# Nanobody variants against a fungal DUF866 protein

The target was a DUF866-domain-containing protein from the saccharomyceta fungi. Its binding site was a strongly acidic surface, where loops rich in glutamate and aspartate adjoined strands bearing aromatic side chains.

Target sequence: MPLALALSAELTGVTDLQPVDSPDSPYIYSFKLECTSCRETHPNFVDLTAYEMHDLSGSRGEANFVWRCRSCRRESSASFKAKPVPYTIEDSAKWKNVVEFEVRGLEFTEFKVEGPWTCKSEANGAIFEEVDLSQGEWFDYDEKAGEEVMITDVKWQIRRS

Starting nanobody (VHH), 124 residues: QVQLVESGGGMVQPGGSLRLSCAASGFIFKFSAMAWVRRAPGKGPEWVSTISMSSKKIYYADSVKGRFTISRDNAKNTLYLQMNSLKPEDTALYYCARALFNSGRPDLPIISYWGQGTQVTVSS

The two are predicted to dock like this:
């Protein structure tokens, strides 16, 4: 089943908002999940990265996340379908699917944003690193433009894609 | 839940030194900007210093620049303030704070959470 993590945020003076995600510094996606077979929930957030692969049982391939329901014992999986899609100034205040997953036997029910994001100045392309979205907003100064830049009203949604 | 616990305050004579510590929990410390803020008797809060998540950007209030040093240990989830050449006007309740970083207005950080504070008293 295809699922998406959707983002809505108000961008002022910045564009190209995306997670810092590389083999040397993988972005860690944190989700709560539910088993679709018996509807049991995992009590804690689980962590996924695009750079880890785990074997499915019976040598049937691999996925970025593999989980066995403690109640019904069924094996479930989640995999990233593509690289994250940047959230741009043209997307500001609109919902956009920024990460897509193929899930089997589970559903993500809640996302917790952690870890660094990056974006760039709309005016001049200067890079902002260390963007922390966990508090629903972020502010910085664009030295070349002489203006304050910001990301506000940060919202997340998990939806079918 | 966010917790910020300051320690290391005390009484010291003018010219002395103290090192404040702040133990952080309930959020991912290494991804947050942090600040020190102080409140002197009868006054409102005064920003002291701000440090970015990787320590690449550090700012000080003019009143403490050259005397105070902010630092962090992301492996220990701990924020520090080394205070040297202390003056009576440094007497205050010192708070560790989780901040939204703004390099254009470092003297006006947006503070999302406050600790309980640790008292620093500089007197003869």
């Amino acid at each position: 089943m295809p699922l998406a993590l959707a983002l809505s945020a108000e961008l002022t003076g910045v564009t190209d908002l995306q997670p810092v995600d590389s083999p040397d510094s993988p972005y860690i996606y944190s989700f709560k999940l539910e088993c679709t077979s018996c509807r049991e929930t995992h009590p804690n957030f689980v962590d996924l990265t695009a750079y880890e692969m785990h074997d499915l049982s019976g040598s049937r391939g691999e996925a970025n996340f593999v989980w066995r329901c403690r109640s019904c014992r069924r094996e479930s999986s989640a995999s990233f379908k593509a690289k994250p899609v940047p959230y741009t100034i043209e997307d500001s205040a609109k919902w956009k699917n920024v990460v897509e997953f193929e899930v089997r036997g589970l559903e993500f029910t809640e996302f917790k944003v952690e870890g660094p994001w990056t974006c760039k100045s709309e005016a001049n392309g200067a890079i902002f690193e260390e963007v922390d979205l966990s508090q629903g907003e972020w502010f910085d100064y664009d030295e070349k433009a002489g203006e304050e830049v910001m990301i506000t009203d940060v919202k997340w949604q998990i939806r079918r894609s | 839940q966010v917790q910020l616990v300051e320690s290391g305050g005390g009484m010291v004579q003018p010219g002395g030194s103290l090192r404040l510590s702040c133990a952080a929990s309930g959020f991912i410390f290494k991804f947050s900007a942090m600040a020190w803020v102080r409140r002197a008797p009868g006054k409102g809060p005064e920003w002291v210093s701000t440090i970015s998540m990787s320590s690449k950007k550090i700012y000080y209030a003019d009143s403490v620049k050259g005397r105070f040093t902010i630092s962090r240990d992301n492996a220990k989830n701990t924020l520090y303030l080394q205070m040297n050449s202390l003056k009576p006007e440094d007497t205050a309740l010192y708070y560790c704070a989780r901040a939204l970083f703004n390099s254009g207005r470092p003297d006006l950080p947006i503070i999302s959470y406050w600790g309980q504070g640790t008292q620093v008293t500089v007197s003869s």

Residues are numbered sequentially along each chain, not by an antibody scheme. The nanobody's three binding loops initially divided the site between them: CDR1 lay against target residues Glu114 to Pro116, CDR2 met Glu130, and CDR3 reached from Ser134 to Asp140. All structures and binding effects were computed rather than measured, and may be mistaken. Each trial was built on and compared with the reference, the best design up to that point.

## 1. F31V

Phe31 in CDR1, which rested against target Glu114, Gly115 and Pro116, was changed to valine. The variant was a poorer predicted binder and could not be placed reliably on the target. Valine was probably too short to cover the surface beneath the ring.

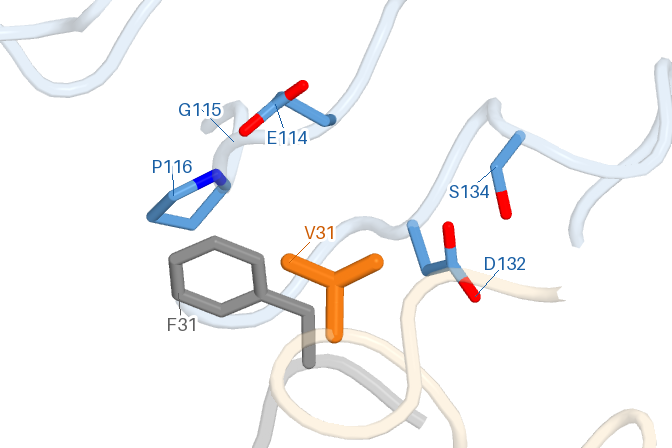
F31V near target Glu114, Gly115 and Pro116, with the old side chain gray, the new one orange and target residues blue. Only one of the repeated predictions is pictured each time, with dashes for its possible hydrogen bonds; the description keeps to bonds found in a majority of the models.

## 2. M53Y

Tyrosine replaced Met53 in CDR2, which lay against target Glu130 and hydrogen-bonded to it through the backbone. The edit was expected to reduce affinity. No dependable binding geometry emerged, perhaps because a rigid ring fitted less readily than flexible methionine.

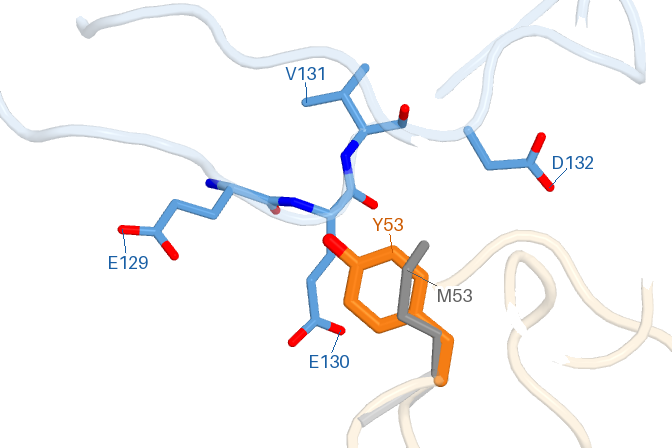
M53Y overlaid on the reference pose, beside target Glu129 to Asp132.

## 3. M53Y and S112A

The same edit beside target Glu130 was paired with alanine at CDR3 Ser112, a hydrogen-bond partner of target Gln135. The pair was inferior by the score, and its placement was uncertain. Alanine lacks serine's hydroxyl, but S112A was not tried alone, so its own cost remained unclear.

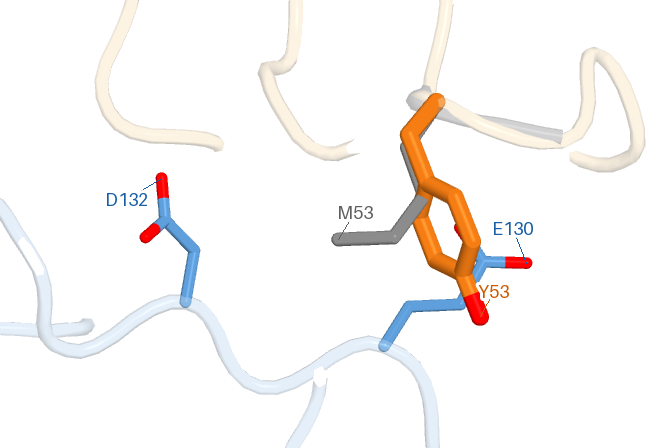
M53Y from the double variant, overlaid on the reference pose near target Glu130 and Asp132.

## 4. P106L

Pro106 in CDR3, which had no persistent target contact, became leucine. This gave a better predicted binder, which became the reference. Leu106 only grazed target Glu148, but binder Phe101 gained contact with target Phe139, and binder Arg105 with target Tyr141. Removing proline's backbone constraint may have let the loop settle onto these aromatic residues.

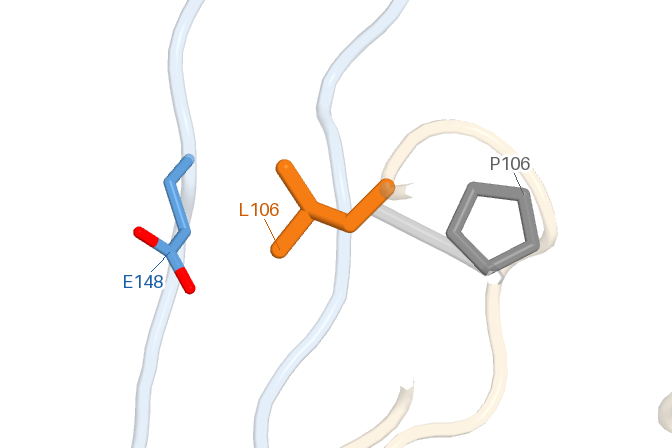
P106L beside target Glu148.

## 5. S32R and S54Y

Two binder serines were enlarged together: Ser32, which lightly touched target Asp132, and Ser54, which hydrogen-bonded to target Glu130 through both backbone and side chain. The combination was predicted to diminish binding sharply and yielded no reliable complex. Crowding or disruption of the Glu130 bonds could have been responsible, although neither edit was isolated.

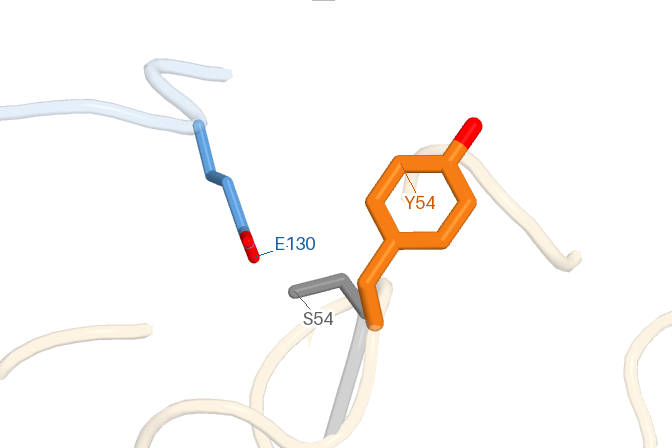
S54Y overlaid on the reference pose at target Glu130.

## 6. M53Y

With Leu106 in place, tyrosine again replaced binder Met53, which still had its packing and backbone hydrogen bond with target Glu130. The variant was far inferior by the score. Its position was unresolved, again suggesting a poor fit for the bulky ring.

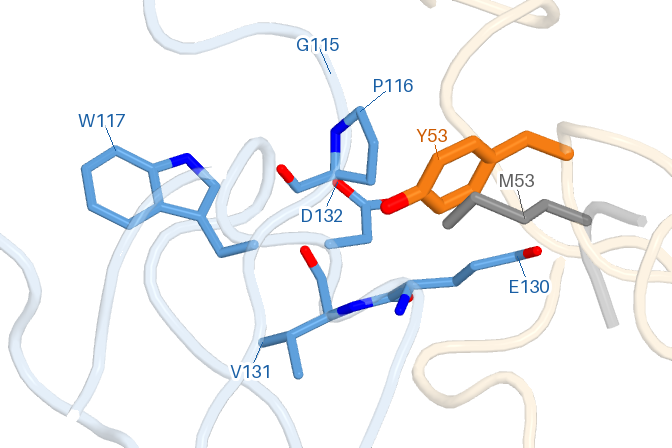
M53Y among target Gly115 to Trp117 and Glu130 to Asp132.

## 7. L100G

Glycine replaced CDR3 Leu100, which sat against target Gln135 and Phe139. The edit was expected to reduce affinity greatly. No trustworthy pose was obtained, plausibly because the loop had lost a hydrophobic anchor on the phenylalanine ring.

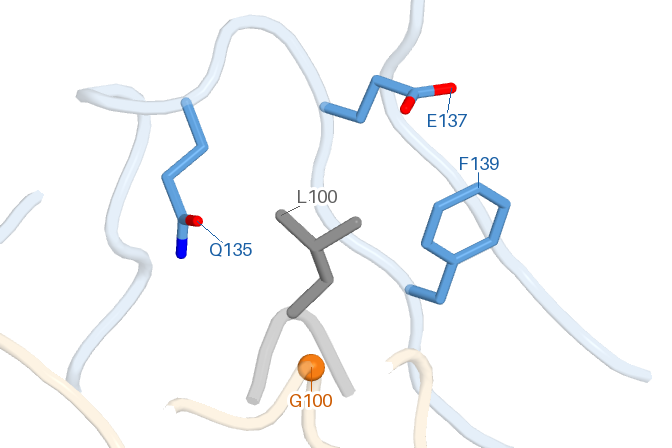
L100G overlaid on the reference pose, with target Gln135, Glu137 and Phe139.

## 8. N102K

Asn102 in CDR3, joined to target Phe139 by a hydrogen bond between backbones, became lysine. The result was a much poorer predicted binder with no well-defined placement. Despite the acidic surroundings, the long cationic side chain may have been hard to accommodate.

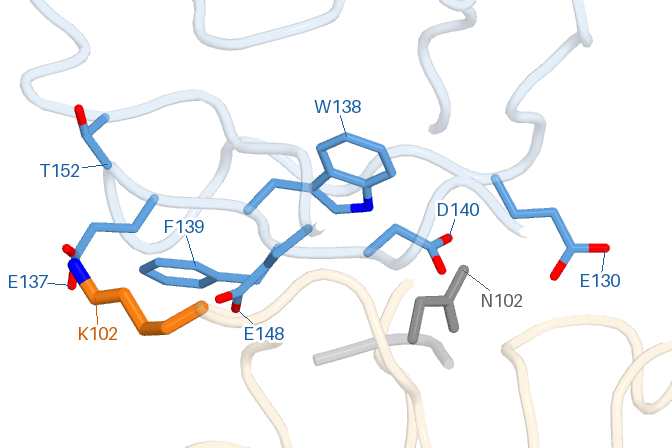
N102K overlaid on the reference pose, near target Glu130 and Glu137 to Asp140.

## 9. I28T and P109R

Threonine replaced CDR1 Ile28, which leaned on target Glu114, and arginine replaced CDR3 Pro109, which had no lasting contact. Together the edits were expected to enhance affinity, and both were carried forward. Thr28 kept the packing and added a hydrogen bond to Glu114, while Arg109 found no stable partner. The new bond or the added positive charge could have helped, but their contributions were not separated.

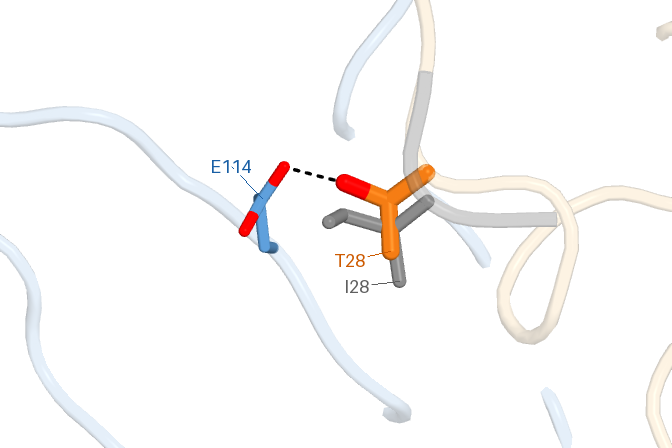
I28T beside target Glu114.

## 10. N102S

Serine replaced binder Asn102, which in this reference only brushed target Glu129, Glu130 and Trp138 to Asp140. The variant was comparable by the score and was not retained. Ser102 lightly touched Phe139 and Asp140, and binder Met53 gained contact with target Pro116. The asparagine amide apparently contributed little.

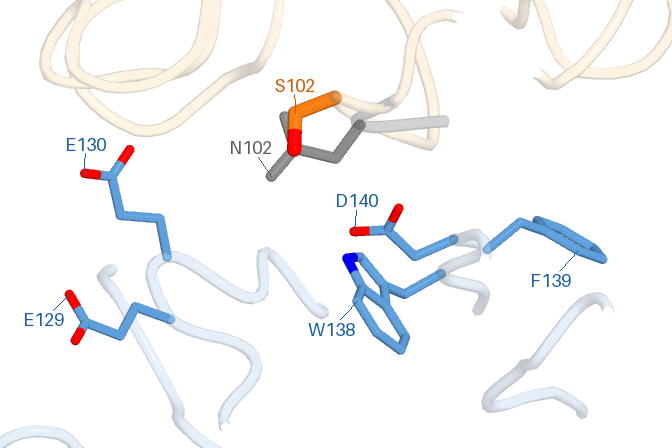
N102S with target Glu129, Glu130 and Trp138 to Asp140.

## 11. N102K

Lysine was tried again at binder Asn102, now with only those marginal contacts to replace. It was predicted to diminish binding. Lys102 nevertheless formed a salt bridge with target Asp140, and binder Met53 reached target Pro116. These gains did not explain the result; the cost of confining and desolvating lysine may have outweighed them.

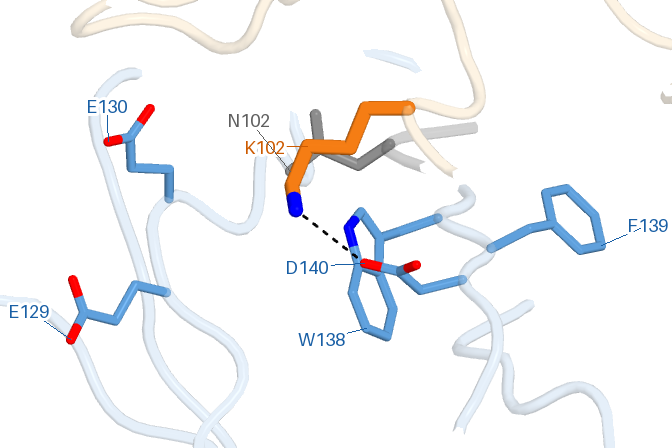
N102K with target Glu129, Glu130 and Trp138 to Asp140.

## 12. S32N

Ser32 in CDR1, in glancing contact with target Asp132 and Gln135, became asparagine. A markedly poorer predicted binder resulted. Asn32 merely skimmed those residues and Ser134, while binder Thr28 lost its packing against target Glu114. The larger side chain may have displaced CDR1.

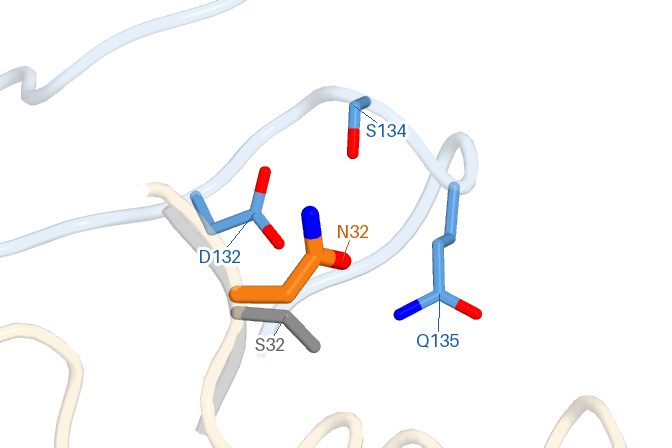
S32N near target Asp132, Ser134 and Gln135.

## 13. F101P

Proline replaced CDR3 Phe101, which lay against target Phe139 and Asp140. The edit was predicted to diminish binding severely, and no reliable arrangement was found. Proline restricts the backbone and removes its amide hydrogen, which may have prevented the loop from adopting its bound shape.

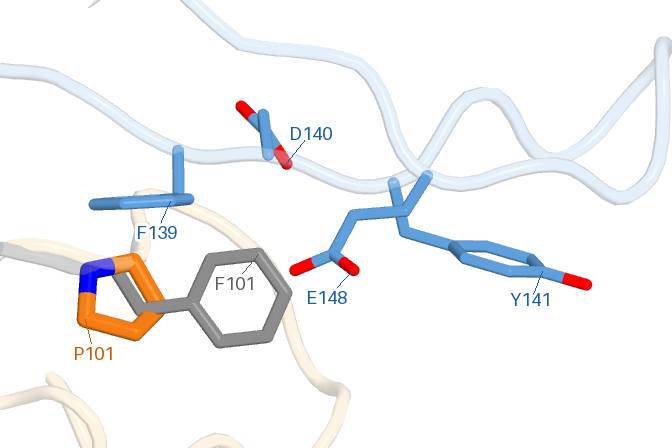
F101P near target Phe139, Asp140, Tyr141 and Glu148.

## 14. F31A

Binder Phe31, still covering target Glu114 to Pro116, was cut back to alanine. By the score, this variant was far inferior. As with valine, the pose was uncertain, supporting the inference that this stretch favored a broad ring.

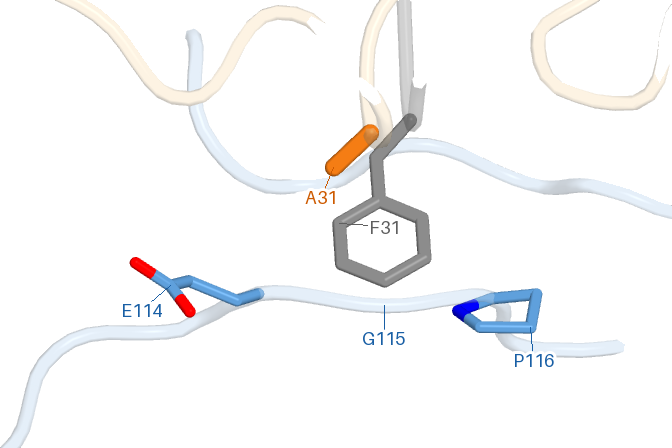
F31A with target Glu114, Gly115 and Pro116.

## 15. S32H

Histidine replaced binder Ser32, which made only slight contact with target Asp132 and Gln135. The edit was expected to reduce affinity. His32 hydrogen-bonded to Asp132, but binder Thr28 lost its packing with target Glu114, and binder Arg98 lost its contacts with target Ser134 and Gln135. Extra bulk here again seemed to disturb neighboring interactions.

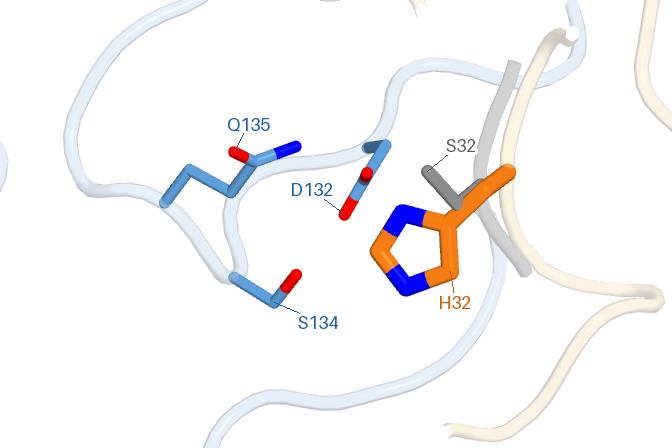
S32H near target Asp132, Ser134 and Gln135.

## 16. F101G

Glycine replaced binder Phe101, removing the side chain from a residue that contacted target Phe139 and Asp140. The variant was a much better predicted binder and became the reference. Gly101 scarcely touched target Trp138 and Phe139, but binder Met53, Ser103 and Leu106 gained packing against target Pro116, Asp140 and Phe139, respectively. Since proline had also removed the ring, glycine's backbone freedom probably helped the loop seat more closely.

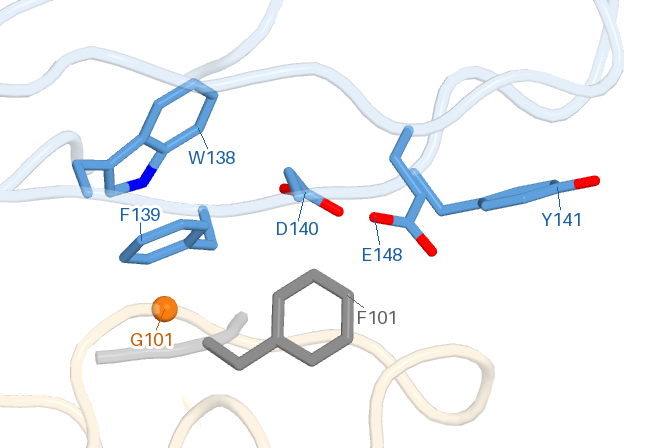
F101G near target Trp138 to Tyr141 and Glu148.

## Final design and target preferences

The best design came from trial 16 and carried I28T, F101G, P106L and P109R. It was a far better predicted binder than the start, with a confidently modelled interface.

Final sequence: QVQLVESGGGMVQPGGSLRLSCAASGFTFKFSAMAWVRRAPGKGPEWVSTISMSSKKIYYADSVKGRFTISRDNAKNTLYLQMNSLKPEDTALYYCARALGNSGRLDLRIISYWGQGTQVTVSS

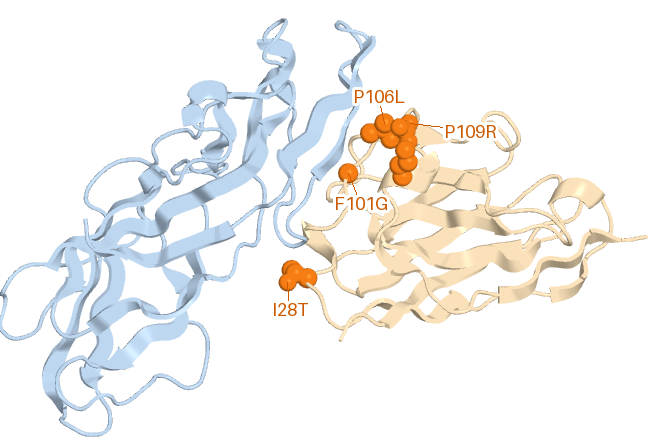
The final complex, with the target pale blue, the binder pale orange and side chains that differ from the start as orange spheres.

In CDR1, the predictions favored an aromatic ring at position 31 over target Glu114 to Pro116 and a small serine at 32, with Thr28 supplying a hydroxyl to Glu114. In CDR2, flexible Met53 and the small hydrogen-bond donors Ser52 and Ser54 held target Glu130. In CDR3, the favored arrangement placed leucines at 100 and 106 against target Phe139, glycine at 101 and a short polar residue at 102, while Arg98 and Ser112 hydrogen-bonded to target Ser134 and Gln135.

Binder Lys56, Arg105 and Arg109 formed modelled salt bridges with target Glu129, Glu143 and Glu148, respectively, but positive charge did not suit every position. The predictions argued against lysine at 102, larger residues at 32, tyrosine at 53, proline at 101, and shrinking Phe31 or Leu100.